# Fitting an antibody to papillomavirus protein E6

This site on papillomavirus protein E6 mixes oily side chains, acidic and basic groups, and loop backbone able to form hydrogen bonds. An antibody must cover the nonpolar surface while compensating polar groups for the water they lose.

Target sequence: MAEVCPVRLDDFCNYYCVSLFDLSLPCIFCKFICDLQDLASFHLKRLSIVWRSGNPFICCRKCVRLSALYEAENYCVCVVKASALEGLLHKSLQSITIRCLCCYQLLDLCEKLDCCVRDENFSLVRGTWRGPCRTCISK

Starting antibody Fv: VH: EVTLKESGPALVKPTQTLTLTCTFSGFSLDTGGIMVGWIRQPPGKALEWLANILWNDLKYYNPSLKNRLTISKDTSKNQVVLTMTNMDPVDTATYYCARLVGNYFAVWGQGTMVTVSS VL: DIQMTQSPSSLSASVGDRVTITCLASEDIDNPLAWYQQKPGKAPKLLIYAASTLQSGVPSRFSGSGSGTDYTLTISSLQPEDFATYYCQQYDSQTLTFGGGTKVEIK

This is the structural model for those sequences.
Amino acid sequence: MAEVCPVRLDDFCNYYCVSLFDLSLPCIFCKFICDLQDLASFHLKRLSIVWRSGNPFICCRKCVRLSALYEAENYCVCVVKASALEGLLHKSLQSITIRCLCCYQLLDLCEKLDCCVRDENFSLVRGTWRGPCRTCISK
Amino acid sequence: EVTLKESGPALVKPTQTLTLTCTFSGFSLDTGGIMVGWIRQPPGKALEWLANILWNDLKYYNPSLKNRLTISKDTSKNQVVLTMTNMDPVDTATYYCARLVGNYFAVWGQGTMVTVSS
Amino acid sequence: DIQMTQSPSSLSASVGDRVTITCLASEDIDNPLAWYQQKPGKAPKLLIYAASTLQSGVPSRFSGSGSGTDYTLTISSLQPEDFATYYCQQYDSQTLTFGGGTKVEIK
Repeated sequence: MAEVCPVRLDDFCNYYCVSLFDLSLPCIFCKFICDLQDLASFHLKRLSIVWRSGNPFICCRKCVRLSALYEAENYCVCVVKASALEGLLHKSLQSITIRCLCCYQLLDLCEKLDCCVRDENFSLVRGTWRGPCRTCISK
Repeated sequence: EVTLKESGPALVKPTQTLTLTCTFSGFSLDTGGIMVGWIRQPPGKALEWLANILWNDLKYYNPSLKNRLTISKDTSKNQVVLTMTNMDPVDTATYYCARLVGNYFAVWGQGTMVTVSS
Repeated sequence: DIQMTQSPSSLSASVGDRVTITCLASEDIDNPLAWYQQKPGKAPKLLIYAASTLQSGVPSRFSGSGSGTDYTLTISSLQPEDFATYYCQQYDSQTLTFGGGTKVEIK
């Protein structure tokens, strides 16, 4: 049988006939088994399972945050005013994928618009636009 | 129905190696994302986690006991085996195997009492 | 490693009493906490996982709460079958650790 390596958590669960609520998968960075909150966060953020030597790895919330902060510090290409991004890319904010600088959460339209109202910046980090999500910003 | 049963010697002499077998039913370690582990409890004392094994053979050990523990599985027999070297009277305990969900112990075996004495 | 300090170590209570057991973590954990019930001569039984989620088949008089370092198991109206030892367990870190236990005895 051909090797099937699902990259989405829901596809993994369907392939192996296991409930997300029964699942034990290790984090790629710290190697700890991720808890239910880690699994839910990984899925909701639309992150992809990494397969190494036939072993599936995900990423826990702590390591996602550390990785996001590391990338923002080390791989930021440019920073633009949030209000300028639509014009720069010739796309609506709704259609522009923006992830949180700190936790990788996908920003919804309200969060993107709030950044514009609050005169925040968006940063281009490793090919993905980043800004603050409502959970990671205290203002 | 998920069940687990521990088997092995009831008495071990100091310095000997303990080998315990967990035989389970109602699930298989061929199923992705399934983990089985071992916990012990000295008489009248608290529970102590020993080791876990994931269906894909990844292994996790209590750091304080890592040098003495080996965990392995035989998926075709629905068994997980724990080996603990250099047994000492302080290792006298009831040993449990359990199926984990995430990293908590969802279903426990009945336990097997292991006494370490001359 | 995250240490769990459980209190009280024992308590005496009457049937119908409201019982509260506390676990204190040595550092913040974000909800990966389980509670177990153990009767003499028996294996532990899972009551609660994720701090507050009741395991299937566990009576609704059991509830869990807490956040950060402070976690609580509550039995709203103690029943004769609830006299047992209760343990918490954190699974926020690689090293899984249990509290010292709370023995609930009949008054």

All structures and binding outcomes here are predictions, with no affinity measurements behind them. Numbering is sequential along each chain, and antibody residues are marked heavy or light. Each step modifies the template, the best design so far, and is compared with it.

## 1. Heavy G33Q

Problem: What follows from the replacement heavy G33Q in CDR-H1?

Solution: It is expected to hurt, so the template stays. The glycine forms a backbone-to-backbone hydrogen bond with target S24, and that close approach may leave little room for a side chain. The variant cannot be placed reliably, so its contacts are unknown.

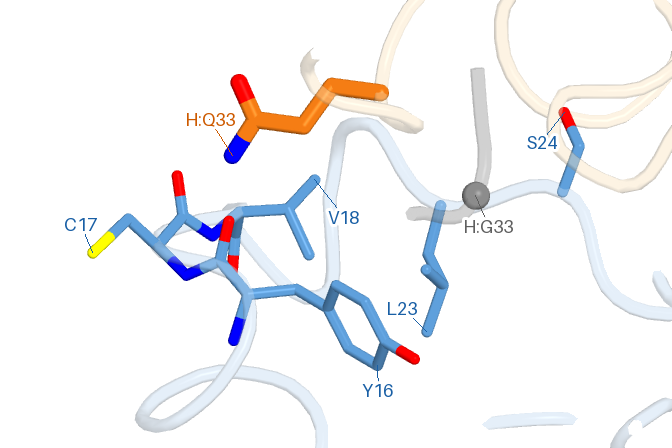
Heavy G33Q laid onto the earlier design's pose near target Y16, V18, L23 and S24, with the old side chain gray, the new one orange and target residues blue. Dashes in these pictures mark polar contacts in a single prediction; the discussion ignores those that don't recur across predictions.

## 2. Heavy Y60D

Problem: How does heavy Y60D in CDR-H2 fare?

Solution: Predicted affinity is lower, and tyrosine stays. It hydrogen-bonds to the backbone of target K31 and rests against target I33. No dependable pose emerges with aspartate, which is probably too short and polar to do both jobs.

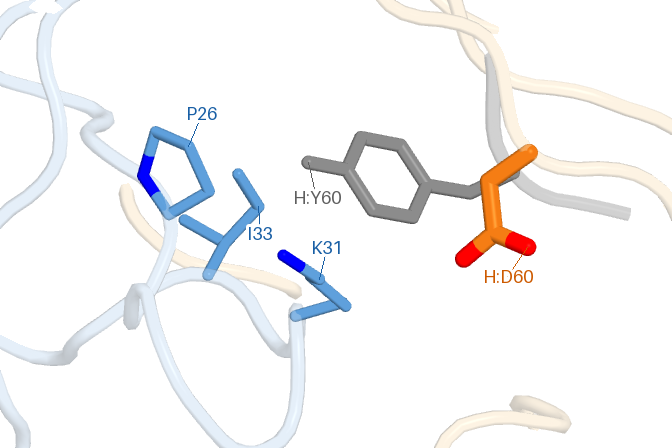
Heavy Y60D with target P26, K31 and I33.

## 3. Heavy G32P

Problem: What does heavy G32P do in CDR-H1?

Solution: The modelled interface improves, and proline enters the template. Glycine only grazes target F12, Y16, V18 and L23, whereas proline sits against target F12 and Y16. Its compact ring offers these aromatics a nonpolar surface and may also steady the loop.

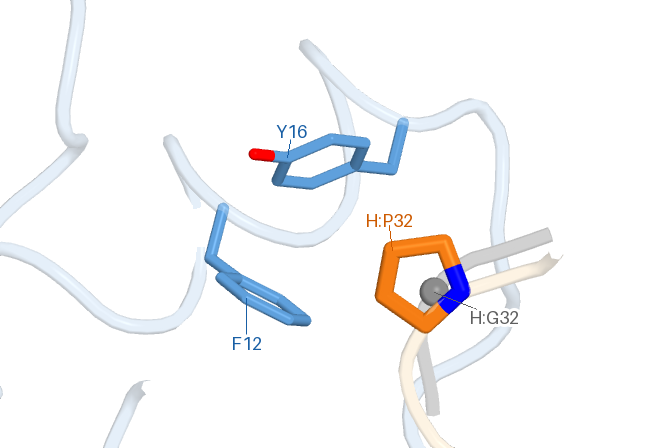
Heavy G32P with target F12 and Y16.

## 4. Heavy V101Q

Problem: What is the effect of heavy V101Q in CDR-H3?

Solution: Predicted affinity is about the same, so valine remains. Both side chains lie against target D22. Glutamine adds a hydrogen bond to it, and heavy R99 gains a salt bridge with the same aspartate. The cost of stripping water from these groups may offset the new bonds.

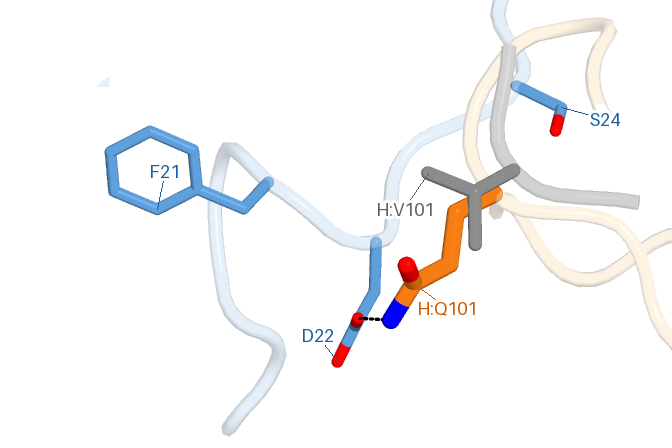
Heavy V101Q with target F21, D22 and S24.

## 5. Heavy P32F

Problem: How does the design respond to heavy P32F in CDR-H1?

Solution: It is far less likely to bind, by the model, and proline is kept. Proline fits against target F12 and Y16, but the phenylalanine variant has no trustworthy placement. The larger ring may crowd this patch.

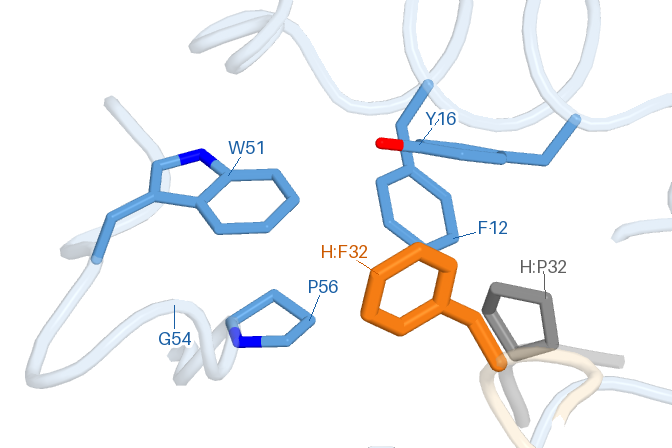
Heavy P32F with target F12, Y16, W51 and P56.

## 6. Heavy V101H and light D92E

Problem: What happens when heavy V101H in CDR-H3 accompanies light D92E in CDR-L3?

Solution: The pair is expected to help, and both replacements are carried forward. Histidine keeps valine's contact with target D22 and adds a hydrogen bond to it. Light D92 only brushes target F32, while the longer glutamate reaches target K62 in a salt bridge. Light P32 also comes to rest against target D35. Neither replacement is tested alone, so the credit cannot be divided.

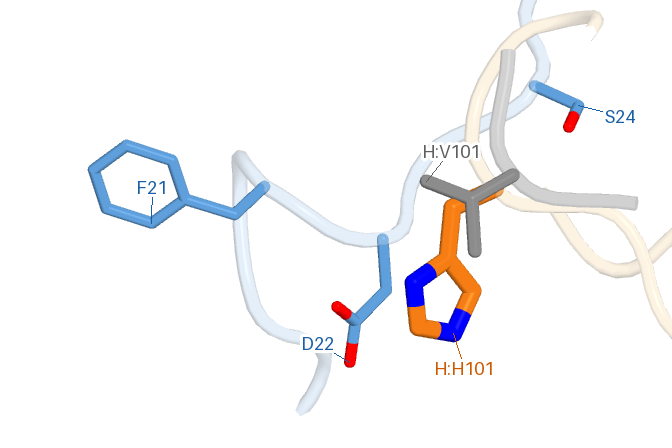
Heavy V101H with target F21, D22 and S24.

## 7. Heavy G33E

Problem: Where does heavy G33E in CDR-H1 leave the design?

Solution: The modelled interface deteriorates, and glycine stays. A backbone hydrogen bond to target S24 survives, and glutamate touches target V18 and D22, but this brings negative charges together. Although heavy P32 gains contacts, heavy M35 and L54 lose target S24, and heavy W55 loses target L25. Since neutral glutamine also fares worse here, bulk is a plausible shared cause, perhaps with repulsion added.

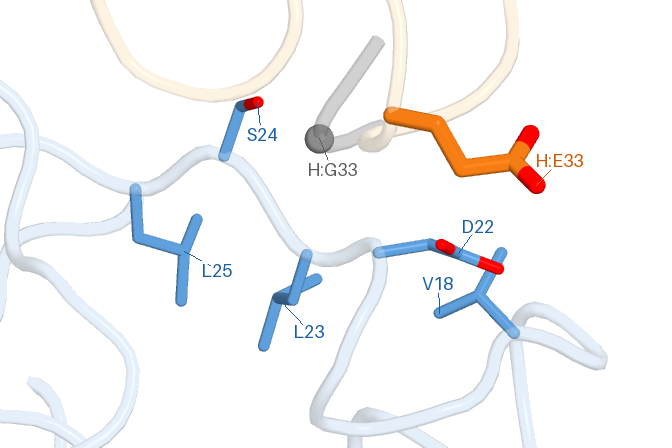
Heavy G33E with target V18, D22, S24 and L25.

## 8. Heavy N56S

Problem: What comes of heavy N56S in CDR-H2?

Solution: The design is about as likely to bind, by the model, and the template keeps asparagine. Either side chain leans on target N55, suggesting that a smaller polar group serves as well.

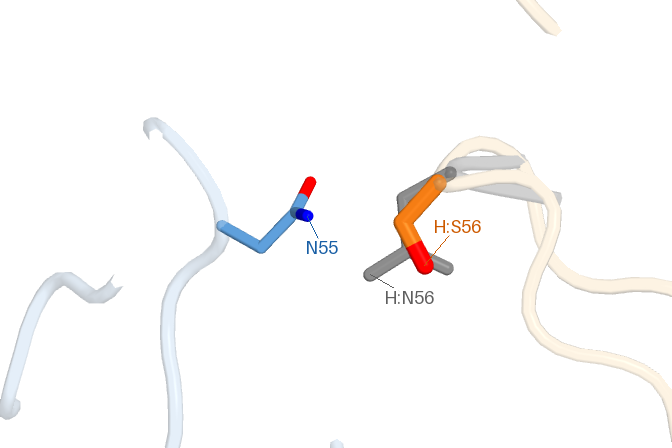
Heavy N56S with target N55.

## 9. Light P32Y

Problem: How does light P32Y in CDR-L1 compare with the template?

Solution: Predicted affinity is much lower, so proline remains. Tyrosine preserves its contact with target D35 and adds hydrogen bonds to target D35 and R61. However, the salt bridge between light D30 and target R61 disappears. That loss, or a change in loop shape, may outweigh the added bonds.

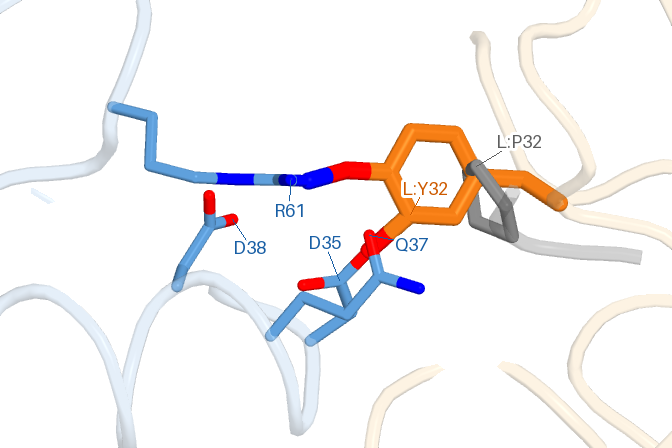
Light P32Y with target D35, Q37, D38 and R61.

## 10. Heavy P32V

Problem: What results from heavy P32V in CDR-H1?

Solution: The modelled interface is essentially unchanged, and proline stays. Valine meets target F12 and Y16 just as proline does. Set beside glycine and phenylalanine, this suggests that modest nonpolar bulk matters more than proline's rigidity.

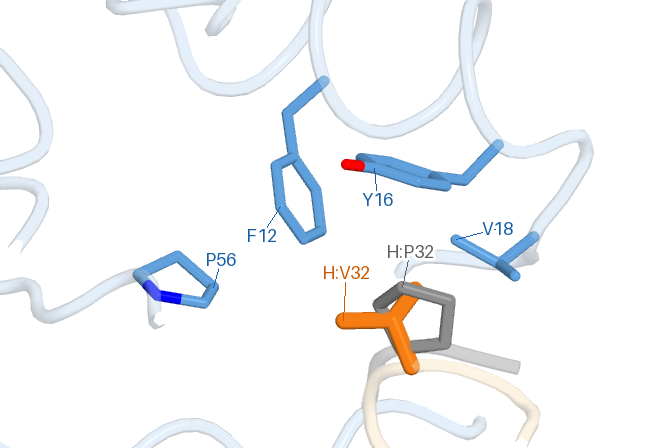
Heavy P32V with target F12, Y16, V18 and P56.

## 11. Heavy G102Q

Problem: How does heavy G102Q in CDR-H3 turn out?

Solution: Predicted affinity is higher, and glutamine joins the template. Glycine uses its backbone to hydrogen-bond with target L23 and S24. Glutamine keeps the bond to target S24, hydrogen-bonds through its side chain to the backbone of target L20, F21 and L23, and nestles against target D35, L36 and L39. Light D30 also gains a backbone hydrogen bond to target R61. The side chain appears to fill vacant space while its amide satisfies backbone groups there.

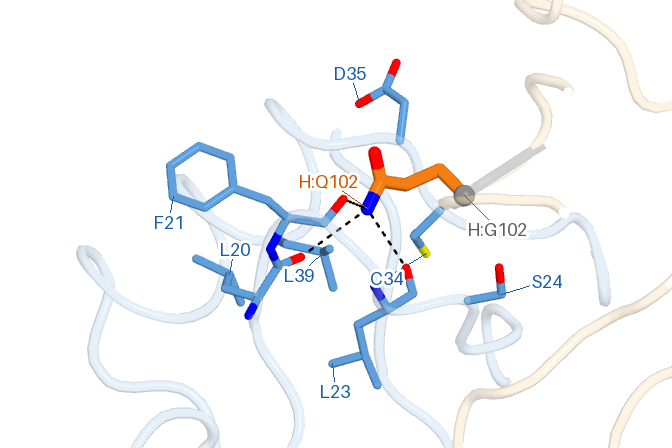
Heavy G102Q with target L20, F21, L23, S24, D35 and L39.

## 12. Heavy L58Y

Problem: What follows from heavy L58Y in CDR-H2?

Solution: It is expected neither to help nor to hurt, so leucine is retained. Leucine touches target P26, whereas tyrosine finds no lasting partner. Elsewhere, heavy Q102 gains a backbone-to-backbone hydrogen bond with target L23. The leucine contact may be minor, or its loss may be compensated.

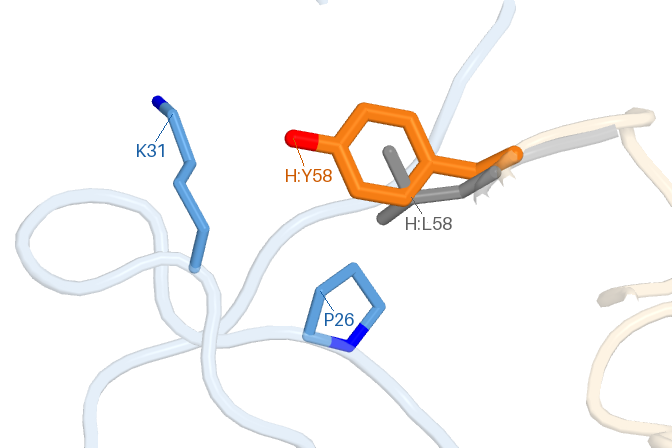
Heavy L58Y with target P26 and K31.

## 13. Heavy Q102K and light P32K

Problem: What do heavy Q102K in CDR-H3 and light P32K in CDR-L1 do together?

Solution: The modelled interface deteriorates sharply, and neither is kept. Heavy K102 still bonds to the backbone of target L20 and L23, but lacks glutamine's links to target F21, S24, L36 and L39. Light K32 turns proline's contact with target D35 into a salt bridge, yet sits near the like charge of target R61.

Despite some gains elsewhere, heavy M35 loses target S24, light N31 loses target Q37, and light D30 loses its backbone bond to target R61. Poorer fit and repulsion may both contribute, but neither lysine can be blamed alone.

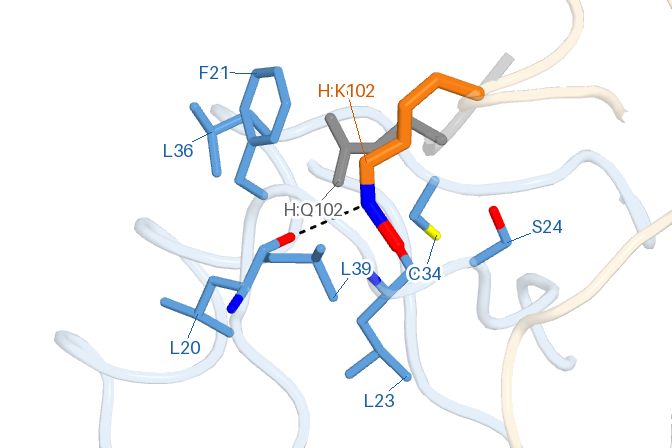
Heavy Q102K with target L20, F21, L23, S24, L36 and L39.

## 14. Heavy Q102Y

Problem: What is the effect of heavy Q102Y in CDR-H3?

Solution: By the model, this variant is less likely to bind, so glutamine stays. Tyrosine retains most of glutamine's contacts and presses against target F21 and L23, but gives up the hydrogen bond to the latter's backbone. Hydrogen bonds also vanish from heavy N56 to target N55, heavy H101 to target D22, and the light D30 backbone to target R61, although heavy R99 gains a salt bridge with target D22. The rigid ring may fit only by shifting its neighbors.

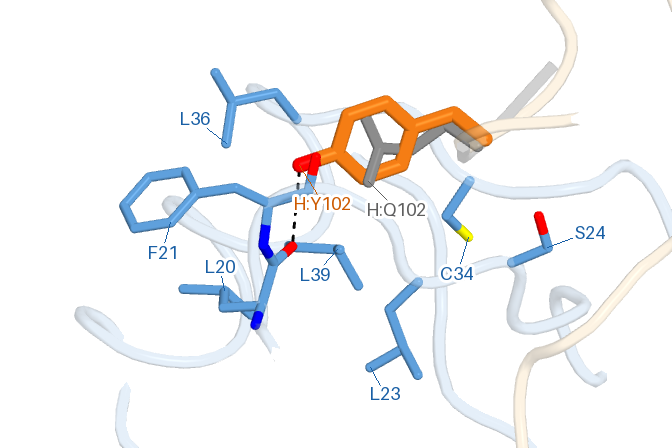
Heavy Q102Y with target L20, F21, L23, S24, L36 and L39.

## The final design and what E6 wants

The best design is the template from step 11, carrying heavy G32P, V101H and G102Q with light D92E. Its predicted affinity is far higher than that of the start, and its interface is modelled with confidence.

Final sequence: VH: EVTLKESGPALVKPTQTLTLTCTFSGFSLDTPGIMVGWIRQPPGKALEWLANILWNDLKYYNPSLKNRLTISKDTSKNQVVLTMTNMDPVDTATYYCARLHQNYFAVWGQGTMVTVSS VL: DIQMTQSPSSLSASVGDRVTITCLASEDIDNPLAWYQQKPGKAPKLLIYAASTLQSGVPSRFSGSGSGTDYTLTISSLQPEDFATYYCQQYESQTLTFGGGTKVEIK

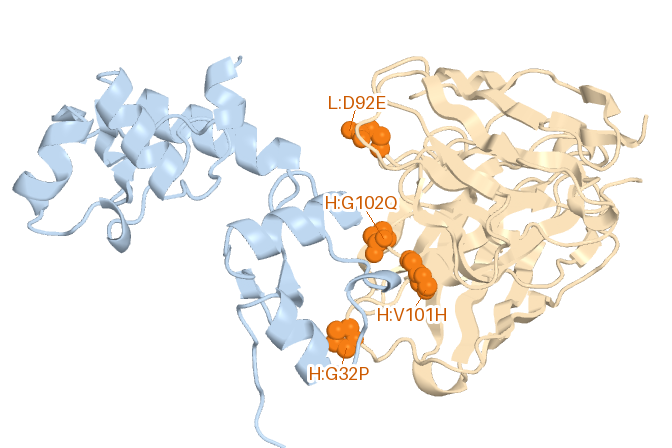
The whole final complex, with the target pale blue, the binder pale orange and side chains that differ from the start as orange spheres.

The predictions favor a compact nonpolar residue, proline or valine, at heavy position 32 against target F12 and Y16, followed by glycine at heavy 33 beside target S24. They prefer tyrosine to aspartate at heavy 60, by target K31 and I33, and glutamine's flexible, neutral amide at heavy 102, facing the target backbone. Heavy H101 and light E92 are favored as a pair, meeting target D22 and K62. Light P32 is best retained, along with the light D30 salt bridge to target R61.

Heavy M35, L54 and W55 supply further modelled packing but are untested, while heavy 56 and 58 tolerate the replacements tried. The predictions discourage long side chains at heavy 33, large aromatics at heavy 32, heavy 102 or light 32, and paired lysines at the last two positions. Above all, they favor added contacts that leave the surrounding ones in place.